Q: The target is the minor tail protein of Anatolevirus, possibly a single domain of it: MTISAKPAIIFADIVLSVGRETRIGFRLFDRERTPIDVSGARASITVTDRHKALLLTAEGVAQDNTVMFFLESPQTVPDVGEYVATIDQNPFNQPRVAQGLVRFDRTATR

The starting nanobody, numbered sequentially like the target, is: EVQLQASGGGLVQPGGSLRLSCAASGIDLSSNNVSWYRQAPGKQREVVATITPDGDTYYQDSVEGRFTISRDMAKNTVYLQMNSLKPEDTAVYFCNAEYGPDSGVLYWGQGTQVTVSS

Structure prediction before any mutation:
């Protein structure tokens, strides 16, 4: 088993628009601030409420040093949730690449 | 509340010009890196041009000298002026922006189609 470069975790809050698709990406670097090529990796994101109940999950698109998620919020959500995004480098190494709070915005432009 | 929208695409003849616009709400485009990307059918998405908060610009080699990225701070809009268009410039063009300087978090807009053909 070979461990390749490990992404530095992004600690950032994100905003999702209720009832609309939000396209969010994460630009990934290792601890030495070198871009990590994640093309072909499986990426996933999990969003929960504050009680760890699942609100949504999605697989992402990984290309070059970026993972991108197309997220559609459920209509019934709290004002604030939490998220974790991971990549799957191999069965023994599925590091977190980003985590933080999710603010669900109901005032999105009509 | 965070949205980006690319517009201004269309069908043009080789040698023609188009100006794309990336308008945003919820993100101050003058305070963040903003990039134009394109994706042609069957190809991977590639960066075309970037403008930094300091106003520095960077271009893919194949478009340098033909494309110009700029911004209008009053309209919170970033532009891509495309001159001397070639068939290989045919693609869907997207804009993205970081949400916070050097945050690593990007928001992406829906794209606009540019088609260059006779």
């Amino acid at each position: 088993m070979t461990i390749s470069a490990k992404p530095a975790i992004i600690f950032a809050d994100i905003v999702l628009s209720v009832g609309r698709e939000t396209r969010i990406g994460f630009r990934l670097f290792d601890r030495e601030r070198t871009p990590i090529d994640v093309s072909g990796a499986r990426a996933s994101i999990t969003v929960t409420d504050r009680h760890k109940a699942l609100l949504l999950t999605a697989e992402g698109v990984a290309q070059d040093n970026t993972v991108m998620f197309f997220l559609e919020s459920p209509q019934t959500v709290p004002d604030v949730g939490e998220y974790v995004a991971t990549i799957d480098q191999n069965p023994f190494n599925q590091p977190r690449v980003a985590q933080g709070l999710v603010r669900f915005d109901r005032t999105a432009t009509r | 509340e965070v949205q980006l929208q690319a517009s201004g695409g269309g069908l043009v003849q080789p040698g023609g010009s188009l100006r794309l616009s990336c308008a945003a709400s919820g993100i101050d485009l003058s305070s963040n890196n903003v990039s134009w990307y394109r994706q042609a059918p069957g190809k991977q998405r590639e960066v075309v041009a970037t403008i930094t908060p300091d106003g520095d610009t960077y271009y893919q080699d194949s478009v340098e000298g033909r494309f110009t990225i700029s911004r209008d701070m009053a309209k919170n809009t970033v532009y891509l002026q495309m001159n001397s268009l070639k068939p290989e410039d045919t693609a869907v063009y997207f804009c993205n922006a970081e949400y916070g300087p050097d945050s690593g978090v990007l928001y992406w807009g829906q794209g606009t189609q540019v088609t260059v053909s006779s």

A: Every structure and effect discussed here is a prediction, with no binding measurements behind it.

Q: How does swapping Tyr107 to His, in the nanobody's CDR3, compare with the starting design, our baseline?

A: It is predicted to underperform badly. Tyr107 hydrogen-bonds to the backbone of the target's Val15 and rests against its Thr22 and Ile24. With His, the nanobody has no reliable placement. The smaller, more polar ring probably cannot both reach that backbone and cover the nonpolar surface.

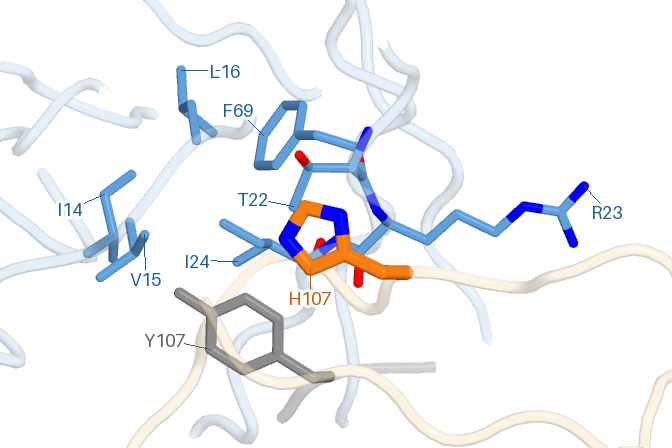
Tyr107 to His, overlaid on the baseline's pose near the target's Val15, Thr22 and Ile24, with the old side chain gray, the new one orange and target residues blue. Dashes in these pictures mark polar contacts in a single prediction; some don't hold up in repeat predictions, and the text doesn't count them.

Q: Is Ser103 to Gly, also in CDR3, a gain or a loss?

A: A predicted loss. Ser103 only grazes the target's Ile10, yet the Gly variant's position on the target is uncertain. So faint a contact explains little; added flexibility may unsettle the loop.

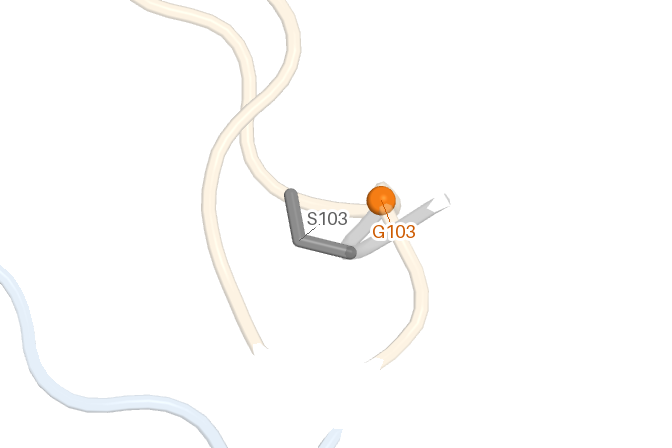
Ser103 to Gly, with no target residue near enough to draw.

Q: Claim: Tyr99 to Ile, in CDR3, makes a better binder. Agree or disagree?

A: Disagree; it is expected to bind worse. Tyr99 lies against the target's Val15, while the Ile variant finds no dependable fit. Ile is hydrophobic too, so the ring's reach or flat shape may be what matters.

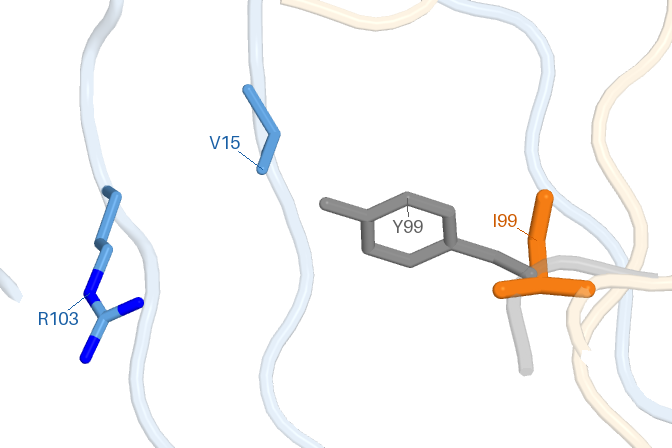
Tyr99 to Ile, with the target's Val15 and Arg103.

Q: How does Asn32 to Met, in CDR1, fare against the baseline?

A: It probably underperforms. Asn32 has no lasting contact with the target, yet Met leaves the modelled complex in doubt. The contacts do not explain this.

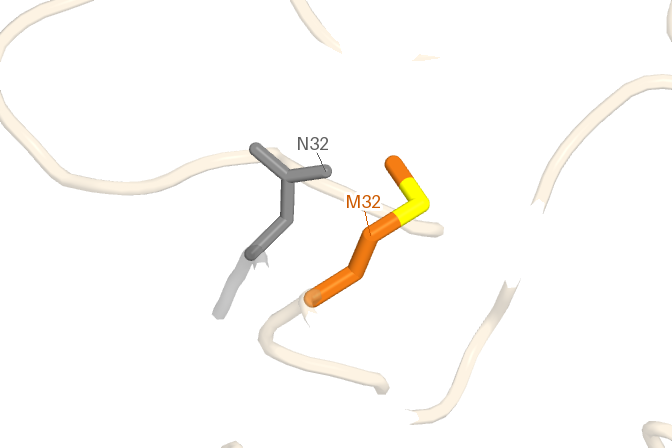
Asn32 to Met, with no target residue in drawing range.

Q: Gain or loss for Tyr107 to Phe?

A: A loss in the prediction, though milder than with His. Phe keeps a ring that could cover the target's Thr22 and Ile24, but no trustworthy arrangement emerges. Only the hydroxyl is missing, which suggests that it supplies the bond to the target's Val15 and that this bond matters.

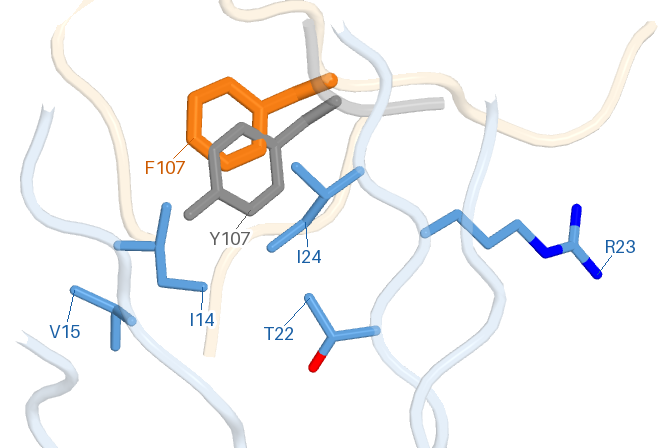
Tyr107 to Phe, with the target's Val15, Thr22 and Ile24.

Q: Claim: Gly104 to Phe, in CDR3, improves binding. Agree?

A: Disagree; predicted binding is far worse. Gly104 forms a backbone-to-backbone hydrogen bond with Arg27, on a target strand. With Phe the docking becomes uncertain. This close approach may need glycine's small size or its freedom to adopt unusual backbone angles.

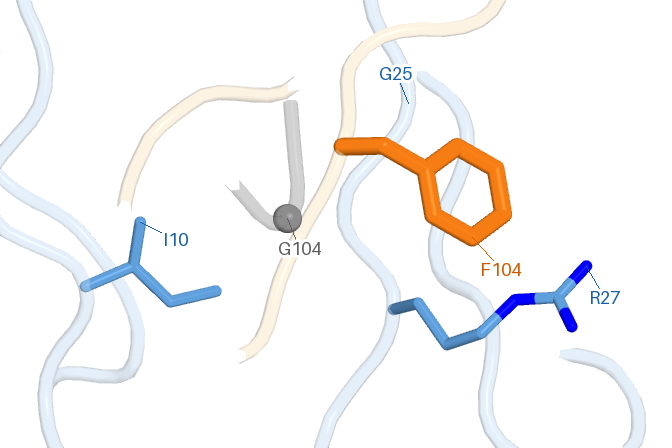
Gly104 to Phe, with the target's Ile10, Gly25 and Arg27.

Q: Evaluate Tyr107 to Arg against the baseline.

A: It probably falls far short. Arg can donate hydrogen bonds, but the variant has no settled place on the target. A flexible, charged chain seems a poor substitute for a rigid ring against the target's Thr22 and Ile24.

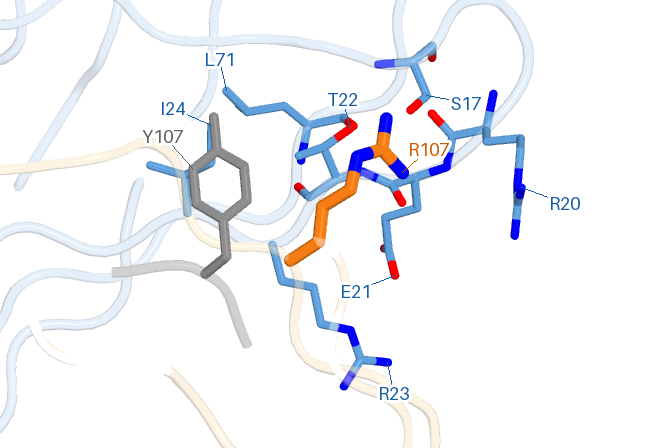
Tyr107 to Arg, overlaid on the baseline's pose near the target's Thr22, Arg23 and Ile24.

Q: Is Leu106 to Lys, in CDR3, a gain or a loss?

A: Seemingly a large loss. Leu106 pairs its backbone with the target's Gly25 and leans on that residue and Arg27. The Lys variant cannot be placed reliably, perhaps because it brings positive charge beside that arginine.

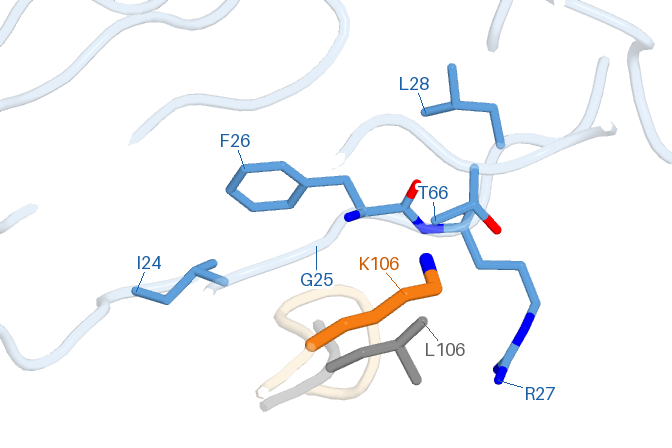
Leu106 to Lys, overlaid on the baseline's pose near the target's Gly25, Phe26 and Arg27.

Q: Claim: Leu106 to His binds better than the baseline. Agree?

A: Disagree; it is computed to bind far worse, again with no dependable placement. His is mostly uncharged, so repulsion is unlikely to be the whole story. The surface over the target's Gly25 and the stem of its Arg27 seems to prefer a nonpolar partner.

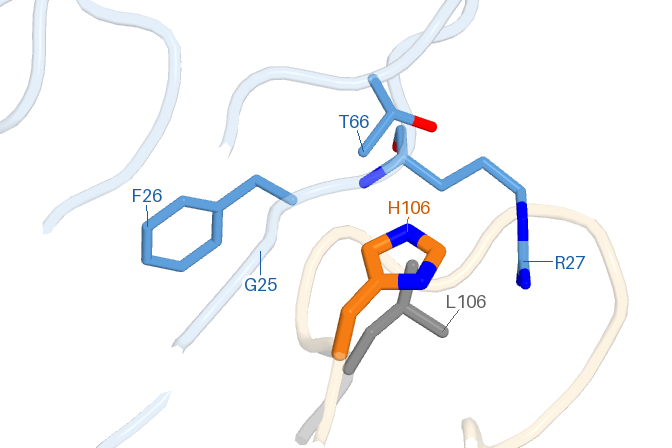
Leu106 to His, overlaid on the baseline's pose near the target's Gly25, Arg27 and Thr66.

Q: How does Tyr58 to Ser, in CDR2, compare?

A: It probably outperforms the baseline, and it is carried forward. Neither Tyr nor Ser keeps in contact with the target. Elsewhere, the nanobody's framework Arg45 now meets the target's Met68, but any benefit is indirect and its cause unclear.

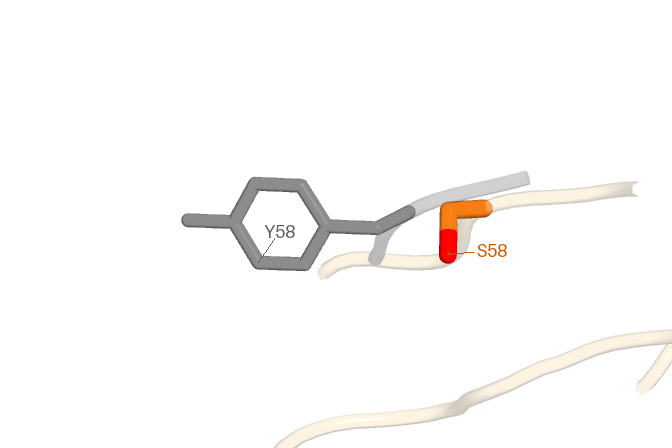
Tyr58 to Ser, with no target residue near enough to show.

Q: Gain or loss for Leu106 to Phe?

A: A predicted gain, and it joins Ser58 in the baseline. Phe keeps the backbone bond to the target's Gly25 and the contacts with Gly25 and Arg27, and extends to Phe26, Thr66 and Met68. Glycine has no side chain, so it plausibly leaves a flat floor for a broad nonpolar ring. The nanobody's Trp108 also reaches the target's Phe70, and its Glu1 no longer sits close to the like charge of the target's Asp105.

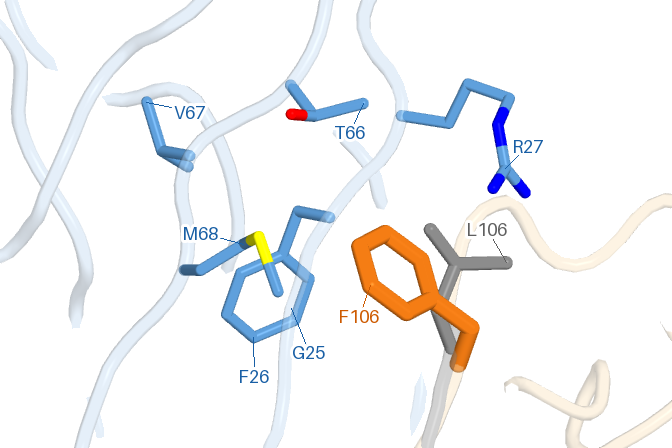
Leu106 to Phe, with the target's Gly25, Phe26, Arg27, Thr66 and Met68.

Q: Claim: Asp102 to Gly, in CDR3, improves on that baseline. Agree?

A: Disagree; predicted binding is about equal, so Asp stays. Neither residue engages the target steadily. The nanobody's Asn96 gains a hydrogen bond to the target's Arg27, with no evident net benefit.

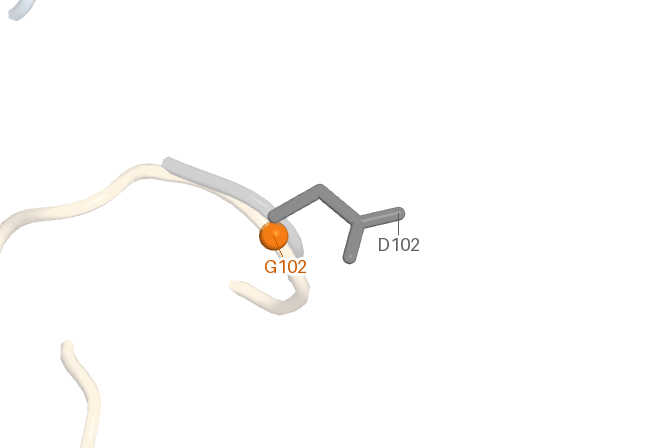
Asp102 to Gly, with no target residue close enough to draw.

Q: Evaluate Phe106 to Met.

A: It probably underperforms by a wide margin. Met keeps the backbone bond and still touches the target's Gly25, Phe26, Arg27 and Thr66. It loses the target's Met68, however, and the nanobody's Trp108 parts from the target's Phe70. A thin, flexible chain apparently fills this space less well than a ring.

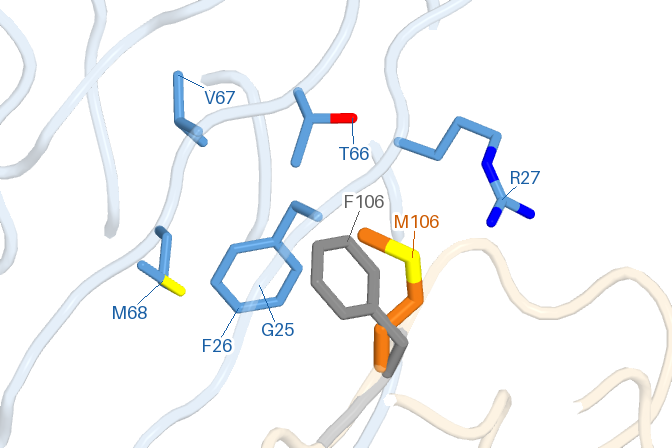
Phe106 to Met, with the target's Gly25, Arg27, Thr66 and Met68.

Q: Is Asn96 to Tyr, at the base of CDR3, a gain or a loss?

A: Seemingly a gain, and Tyr96 enters the baseline. Asn brushes the target's Arg27, whereas Tyr brushes its Met68. Such light contacts hardly account for the result, though the ring might help support the loop.

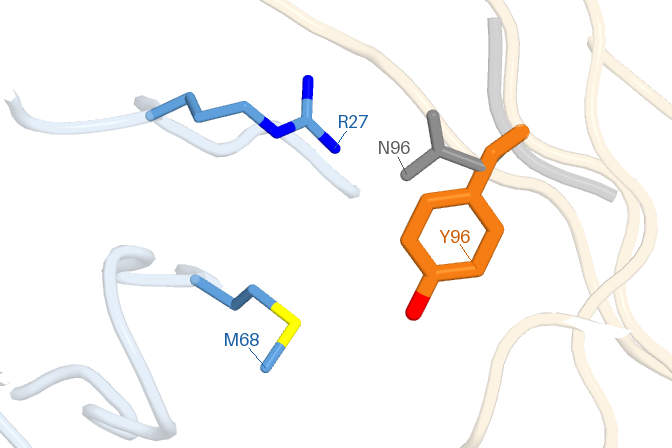
Asn96 to Tyr, with the target's Arg27 and Met68.

Q: Claim: Tyr107 to Pro makes this baseline a better binder. Agree?

A: Disagree; it is expected to bind far worse, and its position on the target is unresolved. Pro lacks the reach and hydroxyl to bond with the target's Val15. It may also distort the stretch of nanobody backbone that pairs with the target's strand.

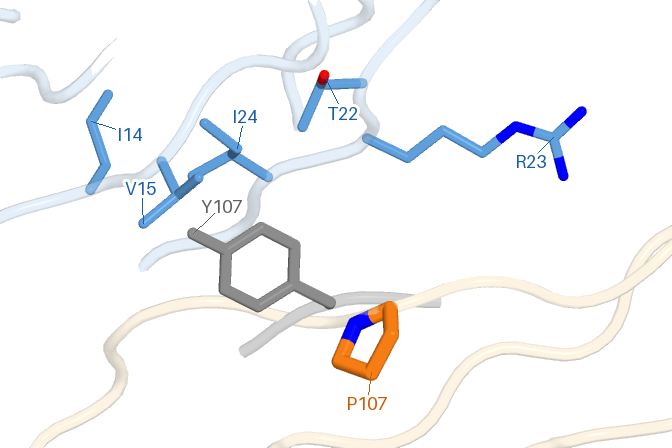
Tyr107 to Pro, with the target's Val15, Thr22 and Ile24.

Q: How does Tyr107 to Ile compare?

A: It probably does far worse. The bond to the target's Val15 and the contact with Thr22 disappear, leaving only a light touch on its Arg23 and Ile24. Hydrophobicity alone seems insufficient here.

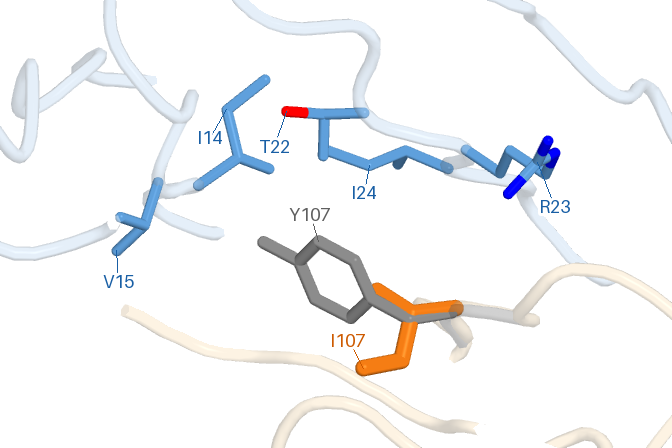
Tyr107 to Ile, with the target's Val15, Thr22, Arg23 and Ile24.

Q: Gain or loss for Phe106 to Leu, restoring the starting residue?

A: A large predicted loss. The backbone bond to the target's Gly25 survives, but the broad contact shrinks to Arg27 alone. A salt bridge from the nanobody's Glu98 to that arginine returns without making up the difference. The ring's coverage appears to count even with Ser58 and Tyr96 present.

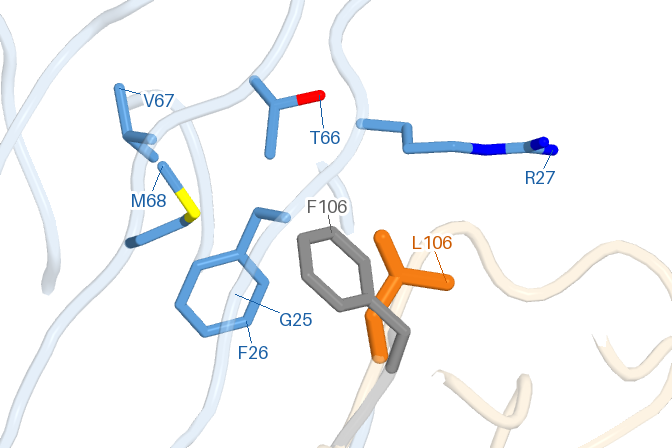
Phe106 to Leu, with the target's Gly25, Phe26, Arg27, Thr66 and Met68.

Q: Claim: Asp102 to Gly improves binding now that Tyr96 is in place. Agree?

A: Disagree; the prediction is again about equal, and the baseline stands. Neither residue holds a contact with the target, which may be why removing the charge matters so little.

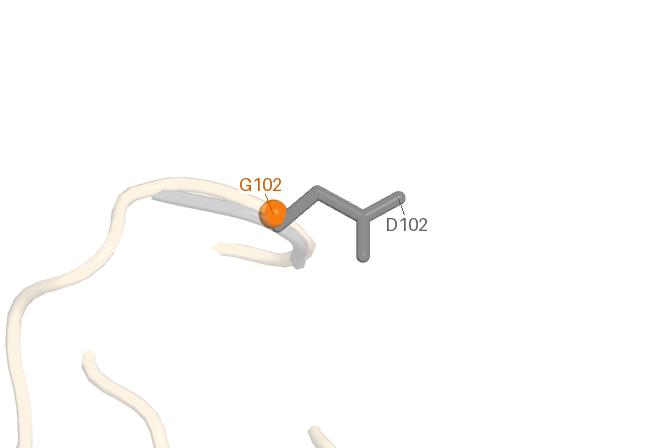
Asp102 to Gly in the Tyr96 design, with no target residue in drawing range.

Q: Which design is best overall?

A: The one combining Tyr58 to Ser, Asn96 to Tyr and Leu106 to Phe. It is predicted to bind far better than the start, with a confidently modelled interface: EVQLQASGGGLVQPGGSLRLSCAASGIDLSSNNVSWYRQAPGKQREVVATITPDGDTSYQDSVEGRFTISRDMAKNTVYLQMNSLKPEDTAVYFCYAEYGPDSGVFYWGQGTQVTVSS

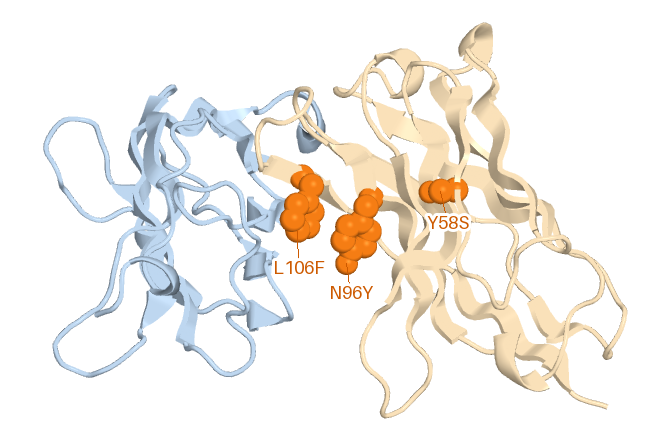
The whole final complex, with the target pale blue, the nanobody pale orange and side chains that differ from the start as orange spheres.

Q: What does this target want from a binder?

A: The predictions favor a backbone running along the target's strand, with the nanobody's Gly104, Phe106 and Trp108 bonding to the backbones of the target's Arg27, Gly25 and Arg23, respectively. Position 104 seems to need a small residue. Position 106 does best with a nonpolar aromatic ring reaching the target's Thr66 and Met68. Position 107 favors Tyr, whose ring covers the target's Thr22 and Ile24 while its hydroxyl probably holds the Val15 backbone. Tyr99 is also worth keeping against that valine.

Other nanobody contacts go untested by any swap: Val105 on the target's Ile24 and Phe26, Trp108 on its Met68 and Phe70, Glu1 and Gln3 at its Arg20, and Gln44 and Arg45 at its Gln63. The nanobody's Ser58 and Tyr96 are favored for unclear reasons, and its position 102 accepts Asp or Gly.

The predictions argue against bulk at nanobody position 104, polar or charged side chains at 106, trading the ring there for Leu or Met, and every replacement tried for Tyr107. They also favor leaving Asn32 and Ser103 alone, since residues with little or no target contact can still matter.